What makes a nanobody suit the acetyltransferase from Lysinibacillus

The target is ribosomal-protein-alanine acetyltransferase from Lysinibacillus, an enzyme that transfers an acetyl group to a ribosomal protein; the chain shown may be one domain of it. The binder is a nanobody, a single antibody domain that reaches its target mainly through three loops, CDR1, CDR2 and CDR3. Structures and outcomes alike are computed here, never measured: each judgment on binding rests on how a predicted complex scores. Residue numbers simply count along each chain as shown, not by an antibody numbering scheme.

Target sequence: MEVKVLIECMNTERLLLRKVANADAKSLWSIWSDPSVTKFMNISSFTHEEQALDMIELLNQLANEHRAIRYSIIELTSNHIIGSCGFHNVDYDNATAEIGYDLAKTHWGKGYATEGIIALIHVAFTHLDMSTIIAKVDAANINSIRVLQKLNFILQGYDSTEKNLQVYVLCKE

Starting nanobody sequence: QVQLVESGGGLVQPGRSLRLSCAASGYTIDVYRIAWYRQAPGKQRELVASISGEGSTDYADSVKGRFTISRDNGKNTVYLQMNSLKPEDTAVYYCNVVSLNYWGQGTQVTVSS

Co-folded model of the target and the binder:
Amino acid sequence: MEVKVLIECMNTERLLLRKVANADAKSLWSIWSDPSVTKFMNISSFTHEEQALDMIELLNQLANEHRAIRYSIIELTSNHIIGSCGFHNVDYDNATAEIGYDLAKTHWGKGYATEGIIALIHVAFTHLDMSTIIAKVDAANINSIRVLQKLNFILQGYDSTEKNLQVYVLCKE
Amino acid sequence: QVQLVESGGGLVQPGRSLRLSCAASGYTIDVYRIAWYRQAPGKQRELVASISGEGSTDYADSVKGRFTISRDNGKNTVYLQMNSLKPEDTAVYYCNVVSLNYWGQGTQVTVSS
Repeated sequence: MEVKVLIECMNTERLLLRKVANADAKSLWSIWSDPSVTKFMNISSFTHEEQALDMIELLNQLANEHRAIRYSIIELTSNHIIGSCGFHNVDYDNATAEIGYDLAKTHWGKGYATEGIIALIHVAFTHLDMSTIIAKVDAANINSIRVLQKLNFILQGYDSTEKNLQVYVLCKE
Repeated sequence: QVQLVESGGGLVQPGRSLRLSCAASGYTIDVYRIAWYRQAPGKQRELVASISGEGSTDYADSVKGRFTISRDNGKNTVYLQMNSLKPEDTAVYYCNVVSLNYWGQGTQVTVSS
């Protein structure tokens, strides 16, 4: 299937999801400096704002290739950035999108991850014409697993090369 | 421009060693988990080794004890030391920034007599 232009902005009941911007660096740094947040992100917690700016610029360079995109998650009531989410990979040949998210610890347990992922599912199935969504999650990441299970993702198995990495799948009906 | 470039591949005899390098430019890789993958002709790409920003390592069972991943953040580079090479290690080796799903172009390793 042909490469599609990725949606850069979407609203939910409580959230604005829009492509990460350089102006987000200070807010995302405060989130990405928390080891409890970065534990499952495959990064060390950040110690300098410039590390967040560098990541934002790299993420946006990858987005120009239309195969990945990262959104800042903005809580509408406070206008604060509370995390990020997006597509780690959009595989047009296999009609498969891989999703991920992170949230500031102060905003866990409020249904924000579920709400953000529902928006990503909608974009993947309706705008990108994906047939399959995957999430790769460490087996110890119980909170993310519960969100995926609530949204009817099915455990497909373990990654063939990483012992604790589970692959969860949602197929379009 | 941001780049991730593998080097150090080549043709070697079984039992010999090679050291692969994965060098980044345009950004600092010190906080990122970096992984080496390999892909033999007609096979799926498979994880070989990874190293976290803190230096914690993981290895595929097929290479454990023979390969060592390391990082030199001062050179913005991750290495894969491959000892006791076997013909089944023949593949294109790719470097990957895991959190970003960002890939290098790959370097060919061929192990044959």

In its predicted complex, the starting nanobody sits over a patch formed by target helix residues such as M55, L58, L59 and L62, and by a loop running from M41 to F46. Its CDR1 lies along that loop: binder V31 and R33 make backbone hydrogen bonds with target S44 and N42, and binder Y32 rests against I43. Binder Y27, also in CDR1, sits on L58. From CDR2, E54 hydrogen-bonds to S44. From CDR3, L100 meets the oily helix residues M55, L58 and L59, Y102 covers L62, and V98 and S99 lie against N42. At the edge, binder K64 is close to target K163, a pairing of like charges. This design is the first reference, and each variant below is compared with the reference of its moment.

Problem: Is the V31N, Y32L variant, with two neighboring replacements in CDR1, predicted to bind the target more strongly?

Solution: No, it is predicted to bind more weakly, and the reference stays as it was. N31 keeps the backbone hydrogen bond with S44 and adds others, to Q51 and to the backbone of S44 and S45. L32 still rests on I43, but without an aromatic ring. The added polar contacts evidently don't rescue the prediction, and the pair doesn't show which replacement costs more.

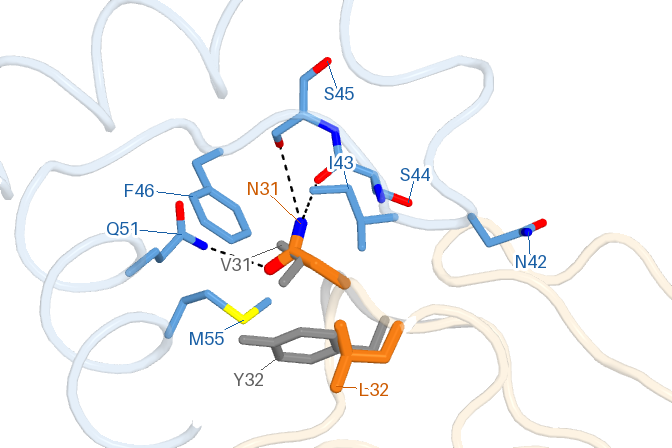
Close-up of V31N and Y32L, with the old side chains in gray, the new ones in orange and target residues including I43, S44, S45 and Q51 in blue. Only one of the repeated predictions is pictured each time, with dashes for its possible hydrogen bonds; the description keeps to bonds found in a majority of the models.

Problem: Would the L100P variant, changed in the middle of CDR3, bind the target better or worse than the reference?

Solution: Better, by prediction, so P100 is carried forward. L100 touches M55, L58 and L59; P100 keeps all three and also reaches L62. Around it, Y27 gains contact with D54, Y32 gains M55, and the backbone of V98 hydrogen-bonds to H88, while S99 loses its hold on N42. A likely reason is that the smaller, still nonpolar proline suits this oily patch and lets its neighbors settle closer.

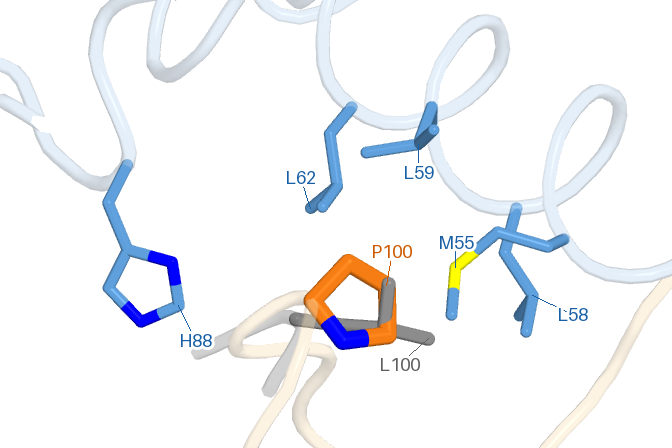
Close-up of L100P, with target residues M55, L58, L59, L62 and H88.

Problem: Good or bad for binding: Y27F, at the start of CDR1?

Solution: Neither; the prediction is about the same, and Y27 stays in the reference. Y27 lies against D54 and L58, whereas F27 keeps only D54. The V98 backbone hydrogen bond to H88 also disappears. The two side chains differ only by a hydroxyl group, so that group probably matters little here.

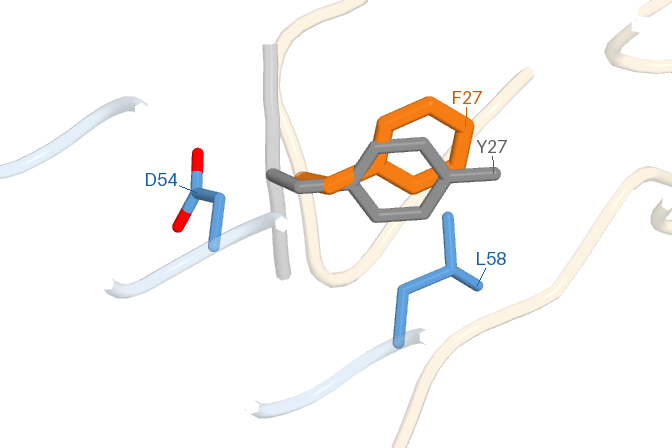
Close-up of Y27F, with target residues D54 and L58.

Problem: Is the Y32R, S99A variant, with one replacement in CDR1 and one in CDR3, predicted to bind more strongly?

Solution: No, it is predicted to bind far more weakly, and neither replacement is kept. In the reference, Y32 rests on I43, M55 and L58, while S99 only grazes its surroundings. In the variant, neither R32 nor A99 is placed with confidence against the target. Putting a charged side chain where an aromatic one met oily residues is a plausible cause, but the two replacements are not separated.

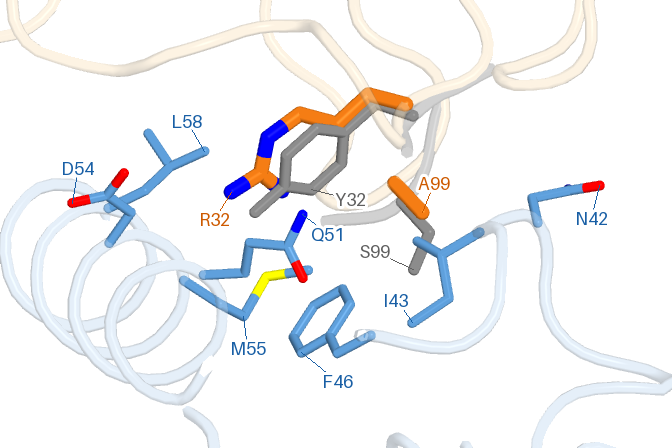
Close-up of Y32R and S99A, with target residues including I43, M55 and L58.

Problem: Would the R33K, E54G variant, changed in CDR1 and CDR2, bind better or worse than the reference?

Solution: Neither; it is predicted to do about the same, so R33 and E54 remain. R33 has a salt bridge with target E162, which K33 lacks, though the backbone hydrogen bond with N42 survives. E54 hydrogen-bonds to S44, and G54, having no side chain, merely skims it. The V98 backbone bond to H88 goes too. The contacts lost would suggest a penalty, and they don't explain why none is predicted.

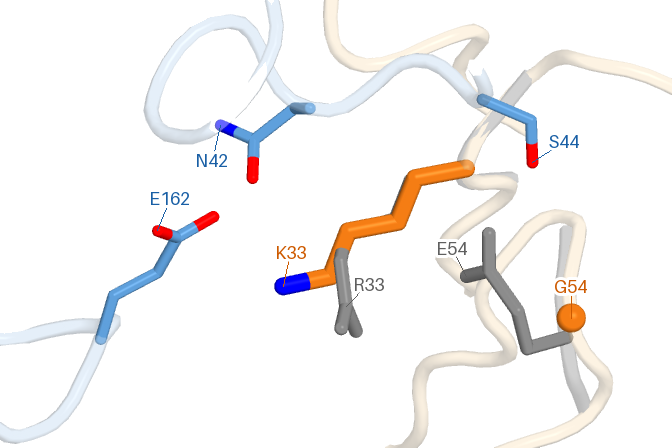
Close-up of R33K and E54G, with target residues N42, S44 and E162.

Problem: Good or bad for binding: P100W, at the CDR3 position that faces the helix?

Solution: Bad, and by a large predicted margin; P100 stays. W100 still meets M55 and L59 and newly touches R70, but loses L58 and L62. Y27 lets go of D54, N101 of H88, and the V98 backbone bond to H88 is gone. New contacts from E54 to S44 and from S99 to the backbone of N42 don't make up for this. Tryptophan is probably too bulky for the space that proline fills.

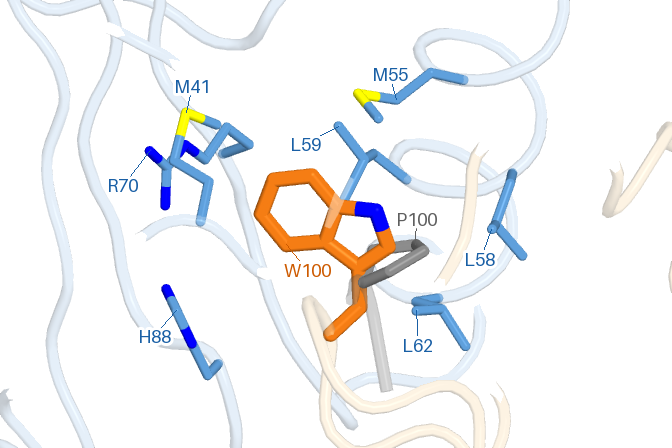
Close-up of P100W, with target residues including M55, L58, L59, L62 and R70.

Problem: Is the Y27R, Y32F variant, with both replacements in CDR1, predicted to bind more strongly?

Solution: No, far more weakly, and the reference is unchanged. R27 forms a salt bridge with D54 and E57, as opposite charges allow, but no longer covers L58. F32 keeps M55 and loses I43 and L58. Elsewhere, the backbone bonds from R33 to N42 and from V98 to H88 vanish, despite new contacts from Q1, T28 and V31. The gain in charge pairing seems not to offset the losses, though the blame can't be divided.

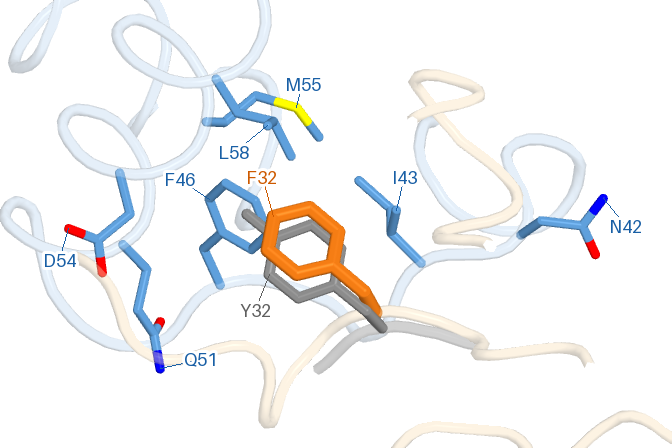
Close-up of Y32F, with target residues including I43, D54, M55 and L58.

Problem: Would the Y27G, D30P variant, again with two CDR1 replacements, bind better or worse than the reference?

Solution: Far worse, by prediction, and neither replacement is adopted. G27 has no side chain with which to cover D54 and L58, so that contact is lost. D30 lightly touches S44 and Q51, and P30 keeps only the S44 part. Q1 picks up Q61. Losing the large side chain at 27 is a reasonable suspect, but D30P came with it.

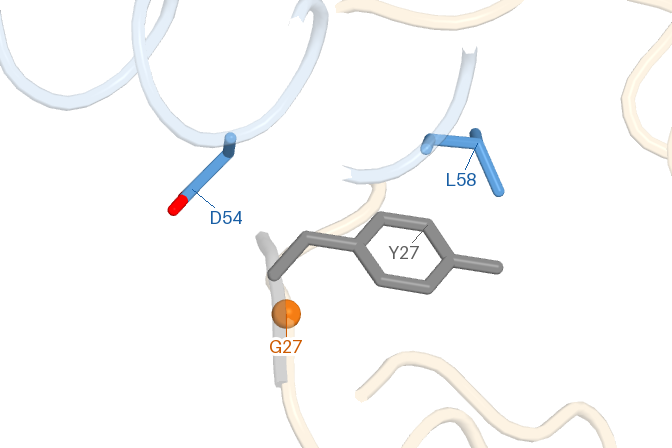
Close-up of Y27G, with target residues D54 and L58.

Problem: Good or bad for binding: E54N in CDR2 together with S99T in CDR3?

Solution: Neither; the prediction is about level, and the reference keeps E54 and S99. N54 gives up the hydrogen bond to S44. T99 does more than the serine it replaces, with a side-chain hydrogen bond to the backbone of M41 and contact with I43. Meanwhile V98 loses its backbone bond to H88, and N101 its contact there. Gains and losses may roughly cancel.

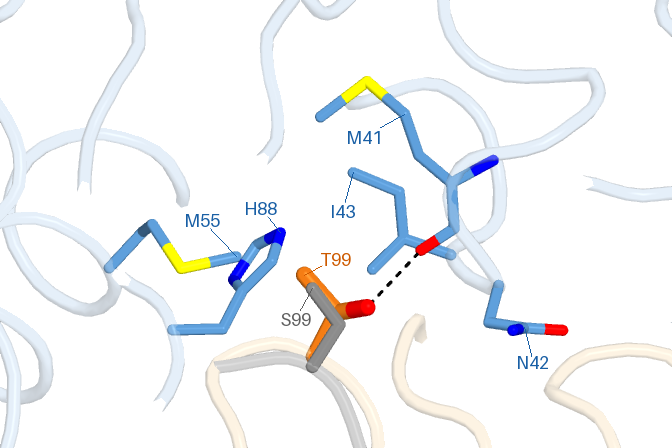
Close-up of S99T, with target residues including M41, N42, I43 and H88.

Problem: Is the V98Q, S99M variant, with adjacent replacements in CDR3, predicted to bind more strongly?

Solution: No, it appears comparable, and the reference holds. V98 rests on N42 and makes a backbone hydrogen bond to H88; Q98 has only faint contact with N42 and E162. M99, longer than serine, reaches I43 and R70, while Y32 gives up I43. One side chain may simply have taken over part of another's work.

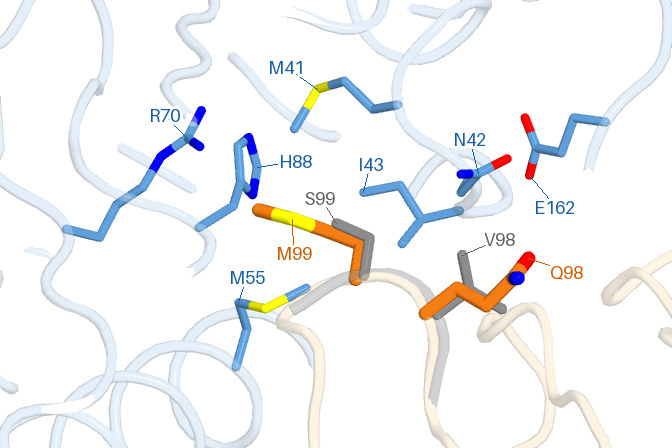
Close-up of V98Q and S99M, with target residues including N42, I43, R70, H88 and E162.

Problem: Would the D30A variant, changed within CDR1, bind better or worse than the reference?

Solution: Neither; about the same is predicted, and D30 stays. D30 has only a light touch on S44 and Q51, and A30 has no lasting contact with the target. With so little there to lose, a flat result is unsurprising.

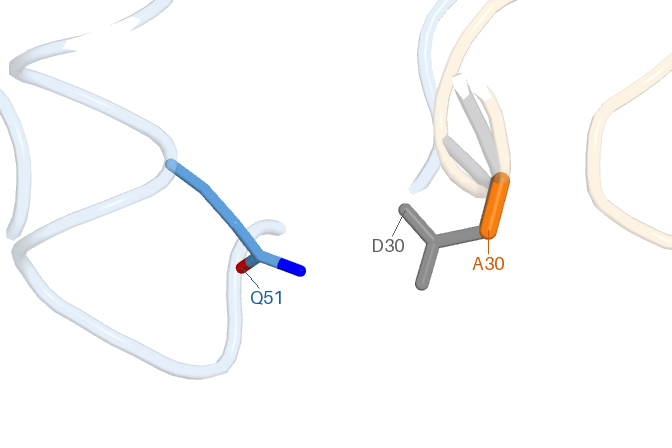
Close-up of D30A, with target residue Q51.

Problem: Good or bad for binding: S56D in CDR2 together with P100L in CDR3?

Solution: Bad, with a plain predicted loss, so the reference stays put. Position 56 has no steady contact with the target before or after. L100 keeps L58 and L59 but drops M55 and L62. Y32 loses M55, N101 loses H88, and the V98 backbone bond to H88 goes, while S99 regains N42. The contacts point toward position 100, where leucine also trailed proline earlier, yet S56D can't be excluded.

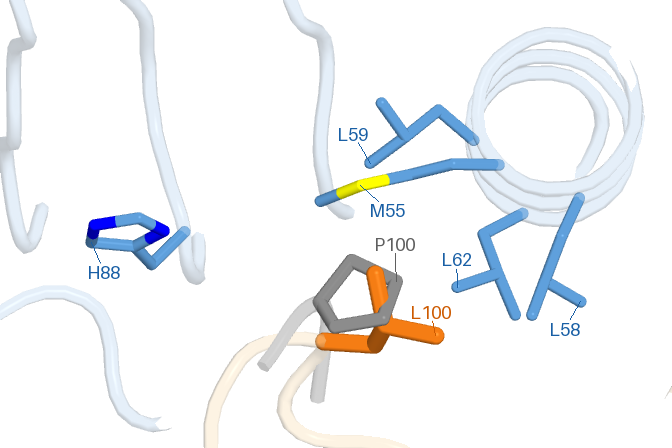
Close-up of P100L, with target residues M55, L58, L59, L62 and H88.

Problem: Is the D58Q, P100F variant, with replacements at the end of CDR2 and in CDR3, predicted to bind more strongly?

Solution: No, far more weakly, and P100 and D58 are retained. Residue 58 doesn't steadily meet the target in either form. F100 holds M55, L58 and L59 but loses L62, and the neighboring contacts of Y32 with M55, and of V98 and N101 with H88, fall away. S99 gains a hydrogen bond to the backbone of N42. The larger aromatic side chain probably crowds the patch, though D58Q is also present.

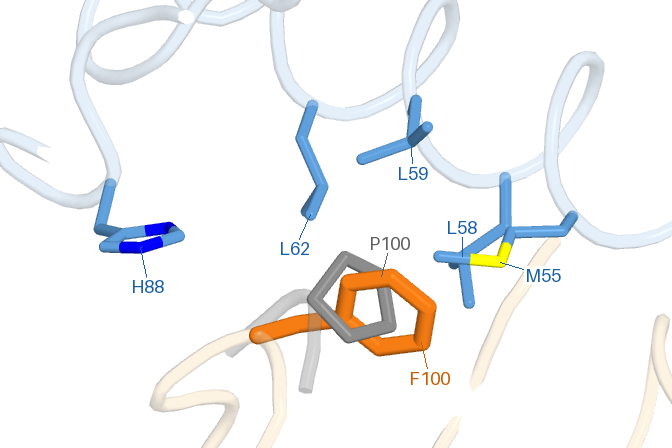
Close-up of P100F, with target residues M55, L58, L59, L62 and H88.

Problem: Would the D30T variant, in CDR1, bind better or worse than the reference?

Solution: Neither; the prediction is about the same, and D30 remains. T30 has no steady contact with the target, and D30 offered only a faint one to S44 and Q51. Neither the charge nor the exact shape of this side chain seems to matter much.

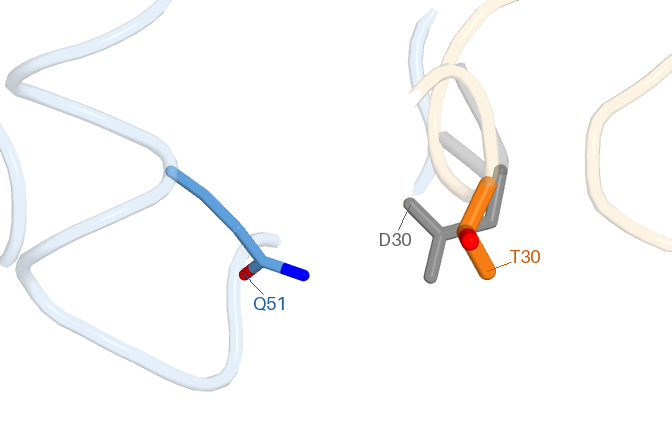
Close-up of D30T, with target residue Q51.

Problem: Good or bad for binding: V31P and R33K together, both in CDR1?

Solution: Good, by prediction, so both P31 and K33 enter the reference. P31 preserves the backbone hydrogen bond with S44 and the contact with S44 and F46. K33 still rests on N42, but gives up the backbone bond there and the salt bridge with E162. The V98 backbone bond to H88 is lost as well. The listed contacts only shrink, so they don't explain the gain, nor can it be assigned to one replacement.

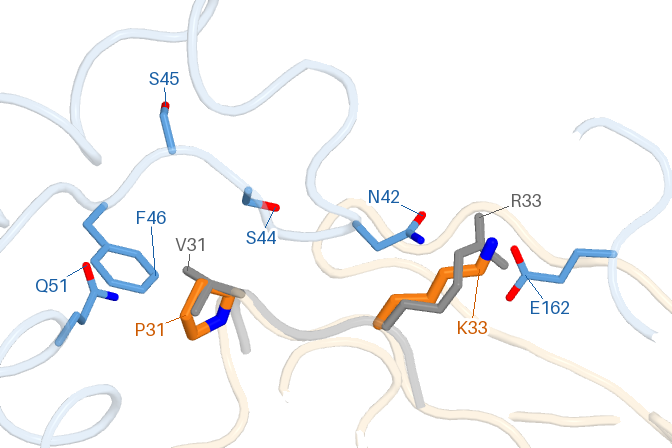
Close-up of V31P and R33K, with target residues including N42, S44, F46 and E162.

Problem: Is the N101L variant, changed near the end of CDR3, predicted to bind more strongly?

Solution: No, it is predicted to bind more weakly, and N101 stays. N101 lightly touches L62, H88 and N89; L101 retains only L62. Y27 and Y32 also lose their contact with L58. An oily side chain is probably less at home beside the polar H88 and N89.

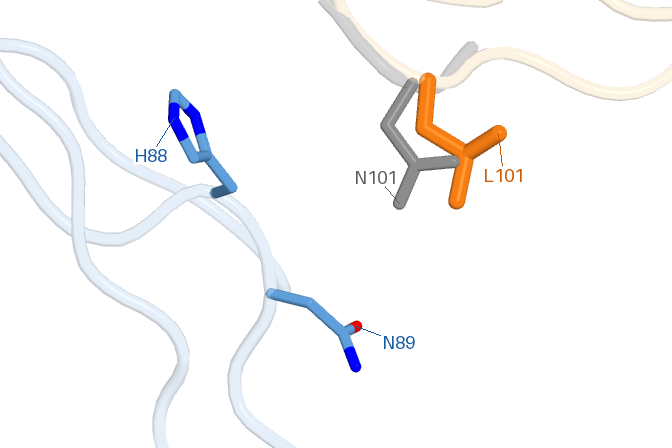
Close-up of N101L, with target residues H88 and N89.

Problem: Would the Y27F, Y32L variant, with two CDR1 replacements, bind better or worse than the reference?

Solution: Worse, by prediction, and both tyrosines are kept. F27 still covers D54 and L58. L32, smaller and not aromatic, only skims I43, M55 and L58, where Y32 rests firmly, and P31 gains Q51. Since Y27F alone was about neutral in an earlier reference, Y32L is the likelier cause, though this pair doesn't prove it.

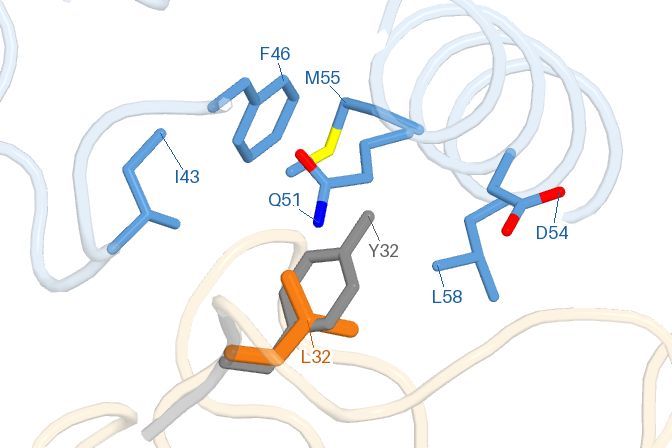
Close-up of Y32L, with target residues including I43, M55 and L58.

Problem: Good or bad for binding: T28R, in CDR1 beside Y27?

Solution: Neither; the prediction hardly moves, and T28 stays. The contact here is a hydrogen bond from the binder's backbone to D54, and it is present with either residue. Because the side chain isn't what makes it, exchanging the side chain plausibly changes little.

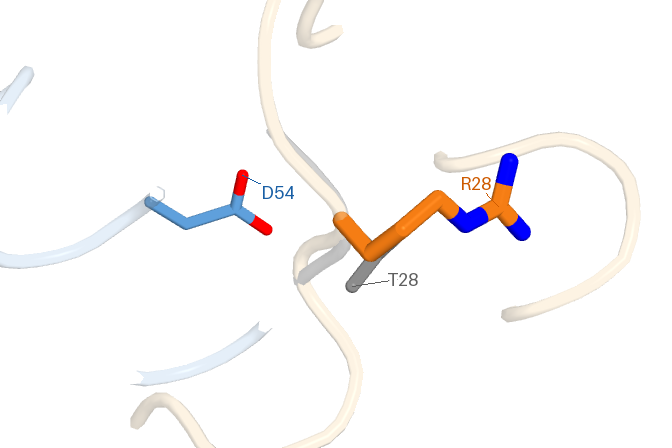
Close-up of T28R, with target residue D54.

The best design overall is therefore the starting nanobody with V31P, R33K and L100P, and it is predicted to bind far better than the start.

Final nanobody sequence: QVQLVESGGGLVQPGRSLRLSCAASGYTIDPYKIAWYRQAPGKQRELVASISGEGSTDYADSVKGRFTISRDNGKNTVYLQMNSLKPEDTAVYYCNVVSPNYWGQGTQVTVSS

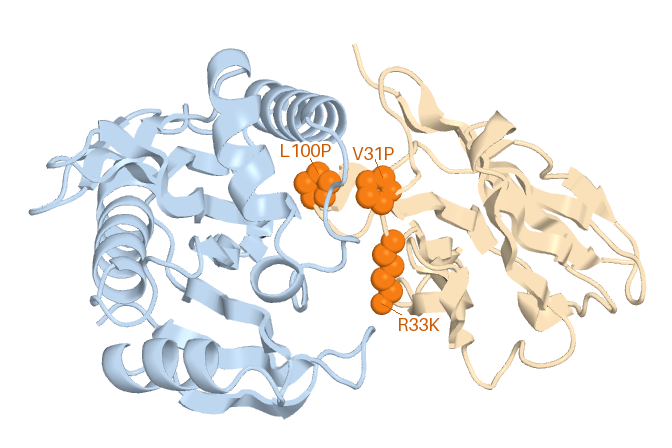
The whole final complex, with the target in pale blue, the binder in pale orange and the side chains that differ from the start as orange spheres.

What does this target want from a binder? The predictions favor a compact, nonpolar residue at position 100, against the oily helix patch of M55, L58, L59 and L62. Proline does best there: tryptophan alone is far worse, and leucine and phenylalanine also lose, though each came back with a second replacement. At position 32, tyrosine is favored against I43, M55 and L58. Arginine, leucine and phenylalanine all appear in losing variants, but never alone, so that advice is strong only as a pattern. At position 27, a large aromatic residue suits D54 and L58; phenylalanine serves about as well as tyrosine, while arginine and glycine appear only in losing pairs.

Along the target's loop, P31 and K33 are favored together, with the backbone bond to S44 kept; their separate shares are unknown. N101 is worth keeping beside H88 and N89, since leucine there is predicted to be worse. Other positions look forgiving: 28 accepts arginine, and 30 accepts alanine or threonine. Changes at 54 and 98, and threonine or methionine at 99, are tolerated in the pairs tried.

What the predictions advise against is bulk at position 100, loss of the aromatic side chain at 32, and trading oily contact for a new charge or hydrogen bond. A longer set of contacts doesn't guarantee a better prediction, and whether any of these designs truly binds remains unknown.